Editing a minibinder against an SprT-like protein

The target is an SprT-like domain-containing protein from Eubacteriales.

Target sequence: MKGSHIQKTLEDKVKRLAKEMFDWEMNKPVLISNRMKRTLGQYVWIINQDTKRPELVRFQFAAKLFRDGYSEEDIELVIKHELIHWYTDTIEGRPCHHNEIWKANCRRFGILDSRLVDLENNKNRQDYKWRYQCTNPKCGVIYNRYRRIPKNYVCGKCRGVLREHPLSSVVRPI

Starting minibinder, 65 residues: MKFNIEDFEKFLEILEDDPEKSIKLLDEGTILAGLFDDERDVEIVVVEYKGKFYNVPIDEYGMPV

Co-folded model of the target and the binder:
């Protein structure tokens, strides 16, 4: 059956890439999900309450990744993205999300490029009402929000002071 | 703690959307688990606070979305 072939192929790709990239004998579940409509891949983790370190629960991948004409290279790029989450969190001993350490690891493995961004370009944009800009000149991160951020809240990247800007127009999907 | 990771997706059905509450949960609670939604650049984390569980979406810098 085509579904069972896809599952086996995915498992083999994940294990091969884990071994090639990290010398990792990955043996956690790999799921294909029809519920993942907007996201192509997910890394699911838990904090071990004894060690306080993140541990892998499973990887999940959108079924559309295998039905909608994605190339083998694009599928592998999505897989690598999730494997680098595991690697970064394991080395750092904490969840790193998409922080600068994770981004540096992605650059090390050559996956932060315009092609990964193109795979995600069909995302719906939401209509934000507020923009916040970090006033630290070395940071400059921008946050878009539907609701106002409390005034004592600081930048999540550098903890700098945020400047609030109301948005006068609705940001619409392109 | 009664959090069961095998039921993690059930905890995703209701996301916290109040920024003040989300900040309090992230500052004072215990992060137990998470997953990424790469399409929206958010991670959804499960926070335990005073014996209850909350699903808090955060961006790449750890700020509530």
């Amino acid at each position: 059956m085509k579904g069972s072939h896809i599952q086996k192929t995915l498992e083999d790709k994940v294990k091969r890439l884990a071994k090639e990239m990290f010398d990792w004998e990955m043996n956690k579940p790999v799921l294909i999900s029809n519920r993942m409509k907007r996201t192509l891949g997910q890394y699911v983790w838990i904090i071990n309450q004894d060690t306080k370190r993140p541990e892998l629960v499973r990887f999940q991948f959108a079924a559309k990744l295998f039905r909608d004409g994605y190339s083998e290279e694009d599928i592998e790029l999505v897989i690598k993205h999730e494997l680098i989450h595991w690697y970064t969190d394991t080395i750092e001993g904490r969840p790193c999300h998409h922080n600068e350490i994770w981004k540096a690891n992605c650059r090390r493995f050559g996956i932060l490029d315009s092609r990964l961004v193109d795979l995600e370009n069909n995302k719906n944009r939401q209509d934000y009402k507020w923009r916040y800009q970090c006033t630290n000149p070395k940071c400059g991160v921008i946050y878009n929000r539907y609701r106002r951020i409390p005034k004592n809240y600081v930048c999540g990247k550098c903890r700098g002071v945020l400047r609030e800007h109301p948005l006068s127009s609705v940001v619409r999907p392109i | 703690m009664k959090f069961n990771i095998e039921d993690f997706e059930k905890f995703l059905e209701i996301l916290e959307d109040d920024p003040e509450k989300s900040i309090k949960l992230l500052d004072e609670g215990t992060i137990l688990a998470g997953l990424f939604d790469d399409e929206r650049d958010v991670e959804i984390v499960v926070v335990e606070y005073k014996g209850k569980f909350y699903n808090v979406p955060i961006d790449e810098y750890g700020m509530p979305v």

All structures and outcomes here come from computational predictions of the binding interface, not from measurements.

Step 1 puts alanine in place of the binder's Glu60 and tyrosine in place of Met63. Computed binding holds about level, so the starting design remains the current lead. Ala60 still rests against the target's His98 but cannot keep glutamate's salt bridge to Lys103. Tyr63 retains methionine's contacts with target Tyr153, Cys155 and Gly156, and loses Tyr143. This binder loop appears to tolerate some variation.

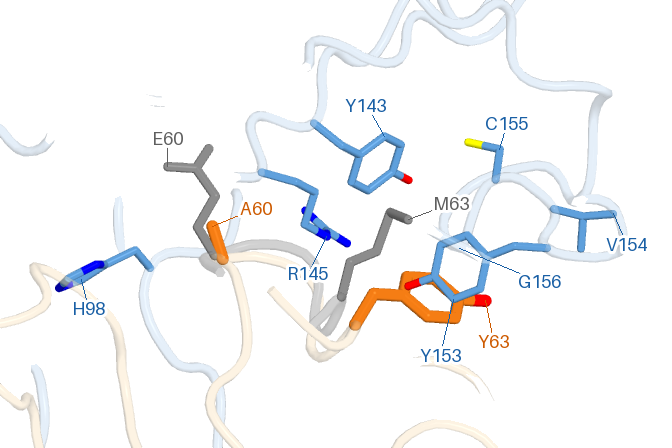
Tyrosine in place of Met63 and alanine in place of Glu60, with old side chains gray, new ones orange, and target residues, including His98 and Tyr153, blue. Only one of the repeated predictions is pictured each time, with dashes for its possible hydrogen bonds; the text goes by what most predictions agree on, which may be fewer bonds.

Step 2 tries leucine in place of Gly34 and glutamine in place of Asp38. Computed binding goes down sharply. Gly34 sits in the binder's first strand, hydrogen bonding backbone to backbone with target Trp45, while Asp38 lies in a loop near the target's acidic Glu82 and Glu120. Removing a like charge sounds helpful, but the variant cannot be placed reliably. Leucine may crowd the strand pairing, though either edit could be responsible.

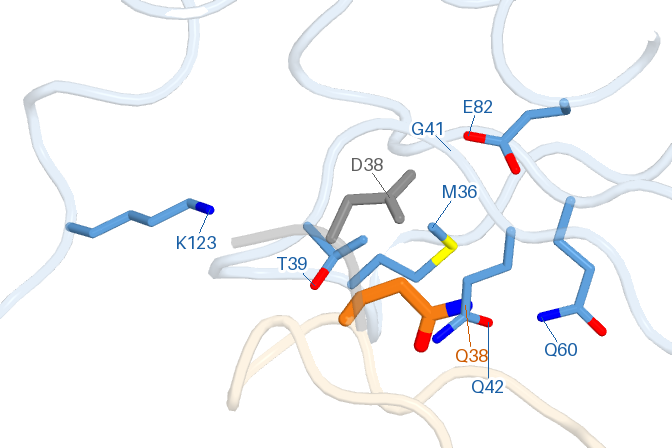
Glutamine in place of Asp38, overlaid on the earlier pose near target Met36, Gln42 and Glu82.

With tyrosine in place of Phe8, step 3 leaves computed binding essentially unchanged. The phenylalanine, in a loop near the binder's N-terminus, leans on target Val44, whereas the more polar tyrosine finds no consistent partner. Binder Glu9 also loses its salt bridge to target Arg58. The edit is not kept.

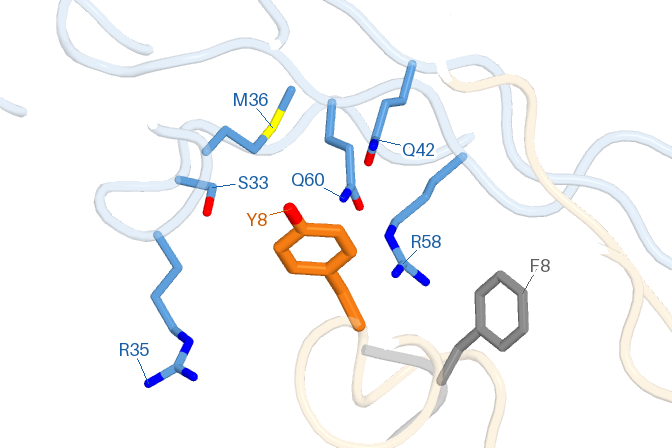
Tyrosine in place of Phe8, with the old binder overlaid on the new pose near target Arg35, Gln42 and Arg58.

Step 4 tests leucine in place of Phe8, and computed binding again stays flat. Leucine also lets go of target Val44, while binder Asp38 gains hydrogen bonds to the backbone of target Arg38 and Thr39. Since both replacements shed the Val44 contact without evident cost, Phe8 probably contributes little. The current lead stands.

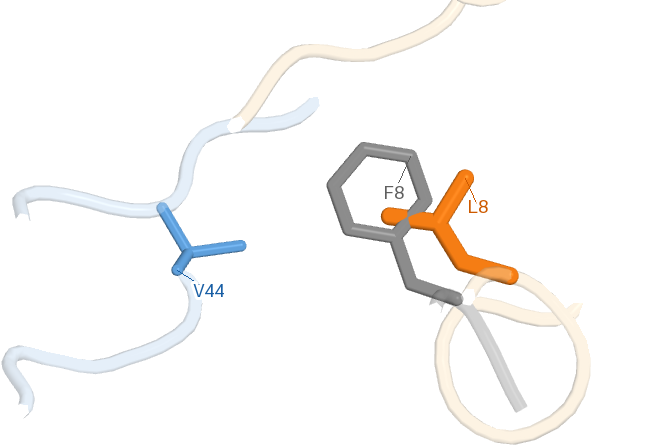
Leucine in place of Phe8, beside target Val44.

Step 5 combines glycine in place of Asp17, serine in place of Gly34 and glutamate in place of Asp38. Computed binding goes down, and no dependable pose emerges. Glycine cannot form the salt bridge that Asp17 makes with target Arg147, and serine adds a side chain where the binder's strand meets target Trp45. Either could hurt, as could the longer acid at position 38. All are discarded.

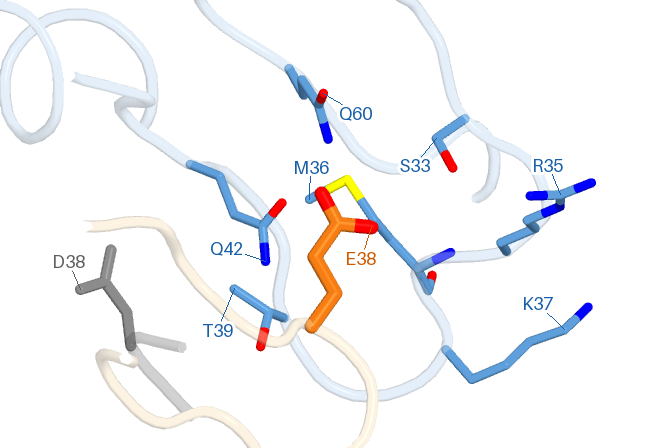
Glutamate in place of Asp38, overlaid on the earlier pose near target Met36, Lys37 and Thr39.

In step 6, isoleucine goes in place of Val65, and computed binding goes up. Valine, at the binder's C-terminus, only grazes target Arg145. Isoleucine nestles against target Ile149 and Tyr153, and its backbone hydrogen bonds to that tyrosine. The larger hydrophobic side chain plausibly reaches this patch better. The whole binder also shifts, gaining a salt bridge from its Glu39 to target Arg147 and losing one from Glu9 to target Arg35, so the benefit may not be purely local. This becomes the current lead.

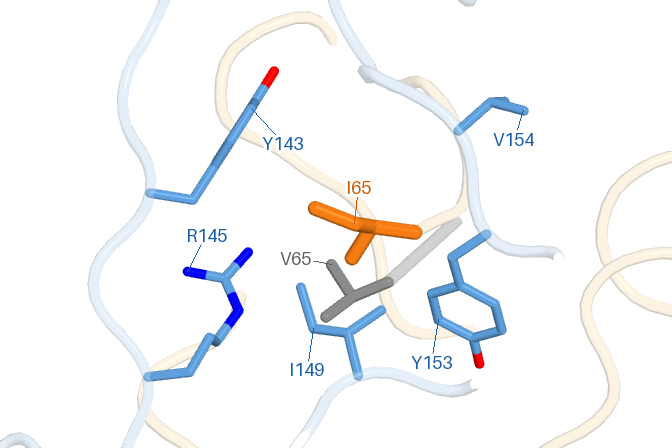
Isoleucine in place of Val65, with the old binder overlaid on the new pose near target Arg145, Ile149 and Tyr153.

Step 7 brings asparagine in place of Ala33 and glutamine in place of Gly34. Computed binding drops steeply. In the current lead, Ala33 sits against target Ile46 and Gly34 pairs with the backbone of target Trp45. The variant's position is uncertain, but larger, polar side chains may keep these strands from lying close together. Neither edit is retained.

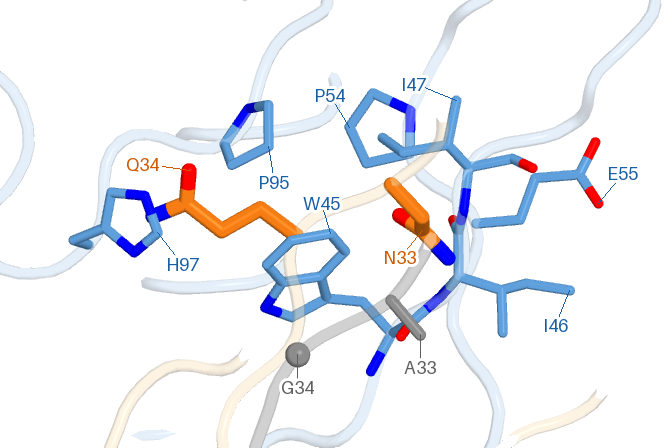
Asparagine in place of Ala33 and glutamine in place of Gly34, overlaid on the earlier pose near target Trp45, Ile46 and Ile47.

Step 8 introduces asparagine in place of Asp7, valine in place of Ile58 and phenylalanine in place of Met63. Computed binding rises, and all three join the current lead. Position 7 has no lasting target contact before or after, and the shorter Val58 mostly withdraws from target His97. Met63, by now lying against target Gly156 and Arg159, gives way to a ring that meets Tyr153 and Gly156. The pose moves too, letting the backbone of binder Ile31 hydrogen bond to target Gln49. Aromatic packing is a tempting explanation, but Phe63 is not tested alone, and tyrosine there brought no gain alongside Ala60.

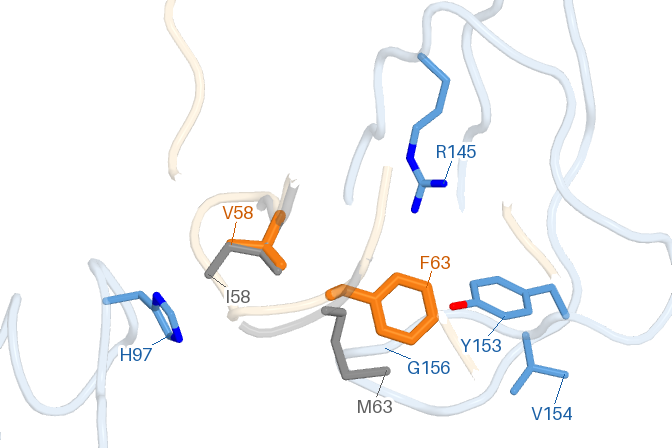
Phenylalanine in place of Met63 and valine in place of Ile58, with the old binder overlaid on the new pose near target His97, Tyr153 and Gly156.

Valine in place of Ala33 is step 9, and computed binding goes down a long way. Both residues contact target Ile46, but with valine the binder shifts and its Ile23 parts from target Tyr153. Other contacts form, so the contacts alone do not explain so large a loss. A branched side chain may simply be too bulky here. Alanine stays.

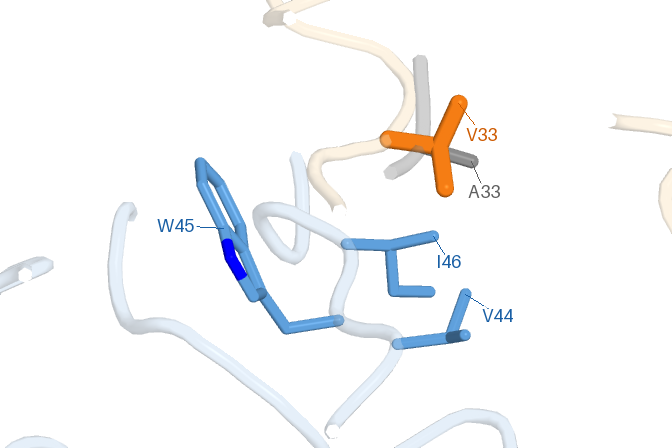
Valine in place of Ala33, beside target Val44, Trp45 and Ile46.

Step 10 puts leucine in place of Glu60, with no real change in computed binding. The salt bridge to target Lys103 disappears, but leucine keeps the backbone pairing with target His98 and lies against that residue, while binder Tyr61 picks up a hydrogen bond to Lys103. As in step 1, the salt bridge looks dispensable. The edit is not carried forward.

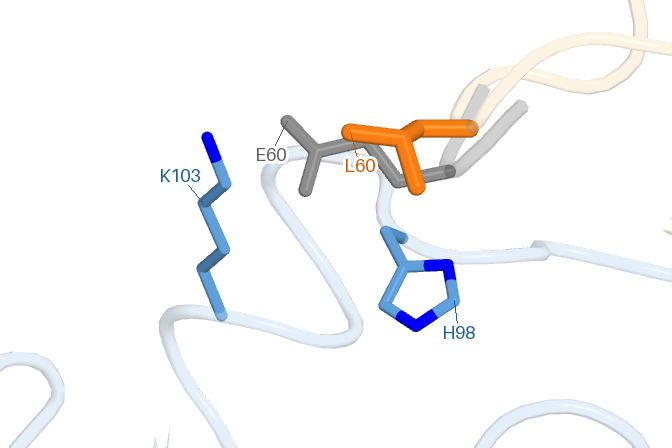
Leucine in place of Glu60, with target His98 and Lys103.

Step 11 has arginine in place of Glu20, tyrosine in place of Ile23 and glutamate in place of Ile31. Computed binding falls heavily, and the edits are dropped. In the current lead's first helix, Glu20 just brushes target Pro150 and Ile23 meets target Tyr153, while Ile31 in the strand lies on target Trp45. A charge against that tryptophan could be costly, but with no trustworthy pose and several edits, the cause is unresolved.

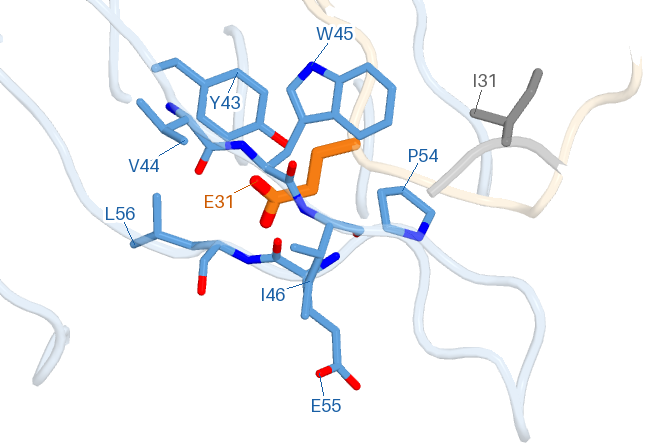
Glutamate in place of Ile31, overlaid on the earlier pose near target Val44, Trp45 and Ile46.

Step 12 uses isoleucine in place of Pro19, glutamine in place of Leu32 and aspartate in place of Ala33. Computed binding goes far down, and the complex has no reliable arrangement. Before the edits, Pro19 touches target Pro150, Leu32 pairs with the backbone of target Ile47, and Ala33 contacts target Ile46. Aspartate seems a poor match for that hydrophobic neighbor, although its effect is not isolated. The current lead is unchanged.

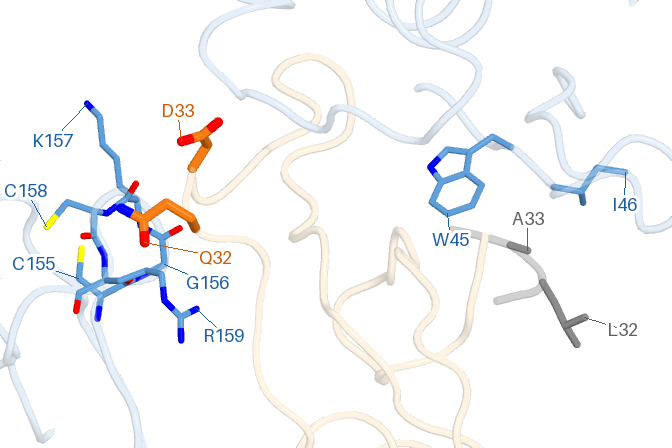
Aspartate in place of Ala33 and glutamine in place of Leu32, overlaid on the earlier pose with target Trp45, Ile46 and Lys157.

Step 13 pairs glycine in place of Glu9 with aspartate in place of Glu60. Computed binding goes up, and both enter the current lead. Gly9 gives up the salt bridge to target Arg58, which binder Glu6 takes over. Asp60 no longer bridges to target Lys103, but it settles against His98, and its backbone now hydrogen bonds with those of target His98 and Asn99. Next door, binder Tyr61 gains a hydrogen bond to target Glu100. The shorter acid may let the loops fit more closely, though Gly9 could share the credit.

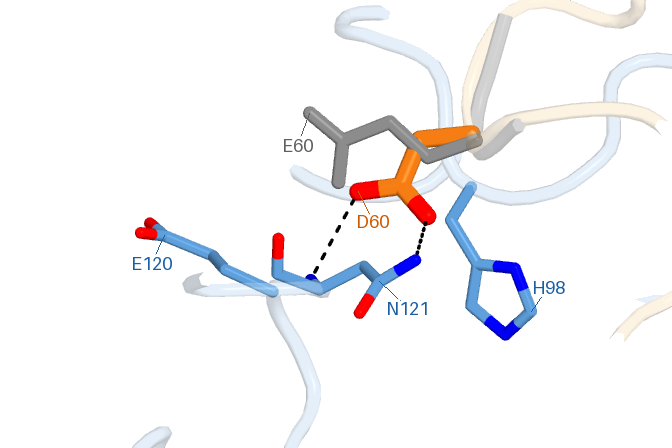
Aspartate in place of Glu60, with the old binder overlaid on the new pose near target His98, Glu120 and Asn121.

Step 14 tries glutamate in place of Thr30 and aspartate in place of Tyr61. Computed binding declines sharply. Thr30 hardly reaches target Gln49, whereas Glu30 forms a salt bridge with target Lys52. Asp61 stays against target Tyr143 but loses tyrosine's contact with Asn99 and its hydrogen bond to Glu100. Binder Glu6 also separates from target Arg58. Both edits are set aside.

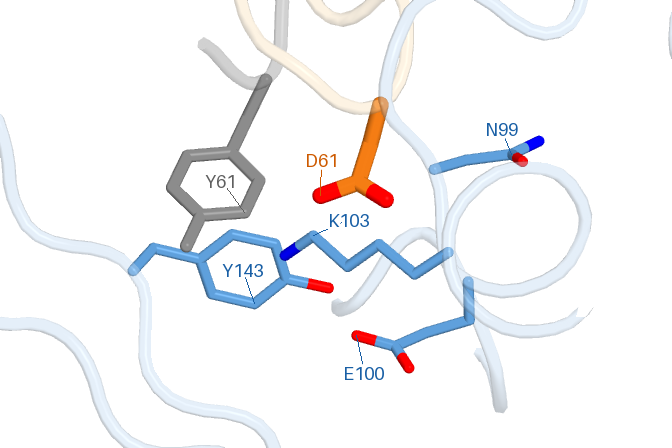
Aspartate in place of Tyr61, among target Asn99, Glu100, Lys103 and Tyr143.

In step 15, aspartate in place of Glu6 accompanies glutamate in place of Thr30, and computed binding goes down by a wide margin. The contacts do not explain it: Asp6 preserves the salt bridge to target Arg58, and Glu30 again adds one to target Lys52. Glu30 is suspect because it appears in both this step and the previous one, but it is not tested alone. Neither edit is kept.

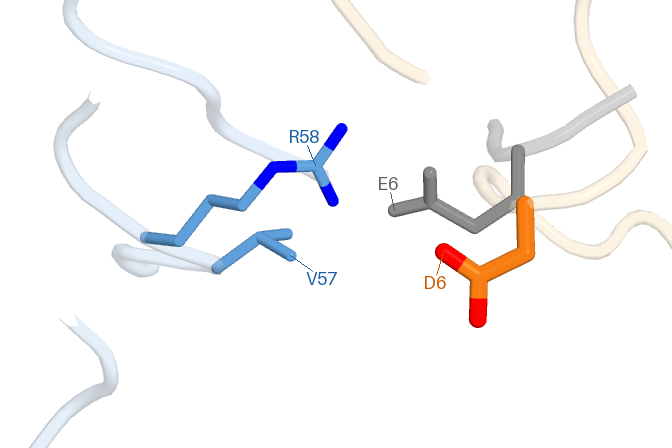
Aspartate in place of Glu6, beside target Val57 and Arg58.

Step 16 tests aspartate in place of Tyr61 by itself. Computed binding drops steeply, so this edit alone suffices for a large loss. Tyrosine spans target Asn99 and Tyr143 and hydrogen bonds to Glu100, while aspartate merely skims target His97 and Asn99. It is probably too short to fill the ring's space, and its charge may be unwelcome near Glu100. Tyrosine stays.

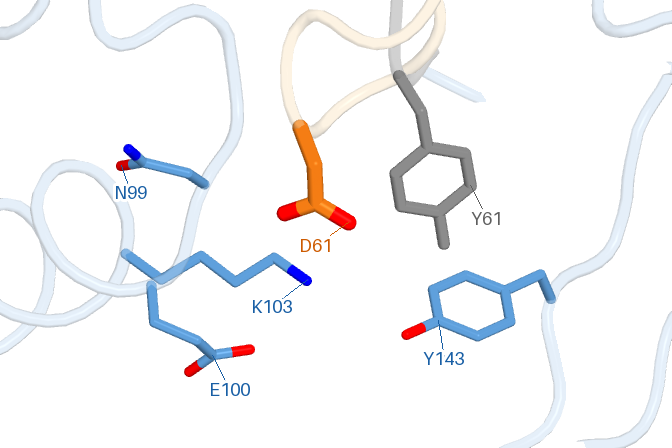
Aspartate in place of Tyr61, with target Asn99, Glu100, Lys103 and Tyr143.

The best design is the one from step 13, with computed binding far above the start. It carries Asn7, Gly9, Val58, Asp60, Phe63 and Ile65, and its interface is predicted with confidence.

Final sequence: MKFNIENFGKFLEILEDDPEKSIKLLDEGTILAGLFDDERDVEIVVVEYKGKFYNVPVDDYGFPI

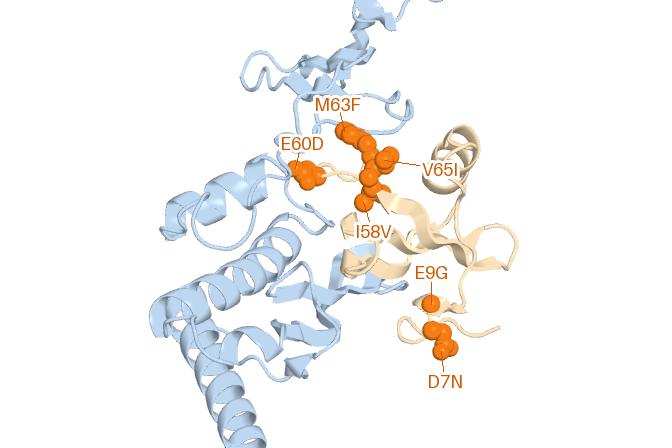
The whole final complex, with the target pale blue, the binder pale orange and side chains that differ from the start as orange spheres.

For this target, the predictions favor a binder strand, residues 31 to 35, running closely along target Val44 to Ile47. Leu32 and Gly34 supply backbone hydrogen bonds, flanked by hydrophobic Ile31 and Leu35. Small residues are favored in the middle: even valine is costly at position 33, and every variant replacing Gly34 fares worse, although always alongside other edits.

The predictions also favor a well-fitted C-terminal loop. Tyr61 offers a ring to target Asn99 and Tyr143 and a hydrogen bond to Glu100. Isoleucine outperforms valine at position 65, though its contact in the final pose is a backbone hydrogen bond to target Arg147. Asp60, pairing with the backbone of target His98 and Asn99, and Phe63, against target Tyr153, each belong to a favorable combination.

Binder acids Glu6, Asp41 and Asp59 meet target Arg58, Arg38 and Arg145, respectively, but an added salt bridge does not guarantee better computed binding. The predictions argue against bulk at position 33 and a short acid at 61, and more tentatively against larger residues at 34 or new negative charges along the first strand.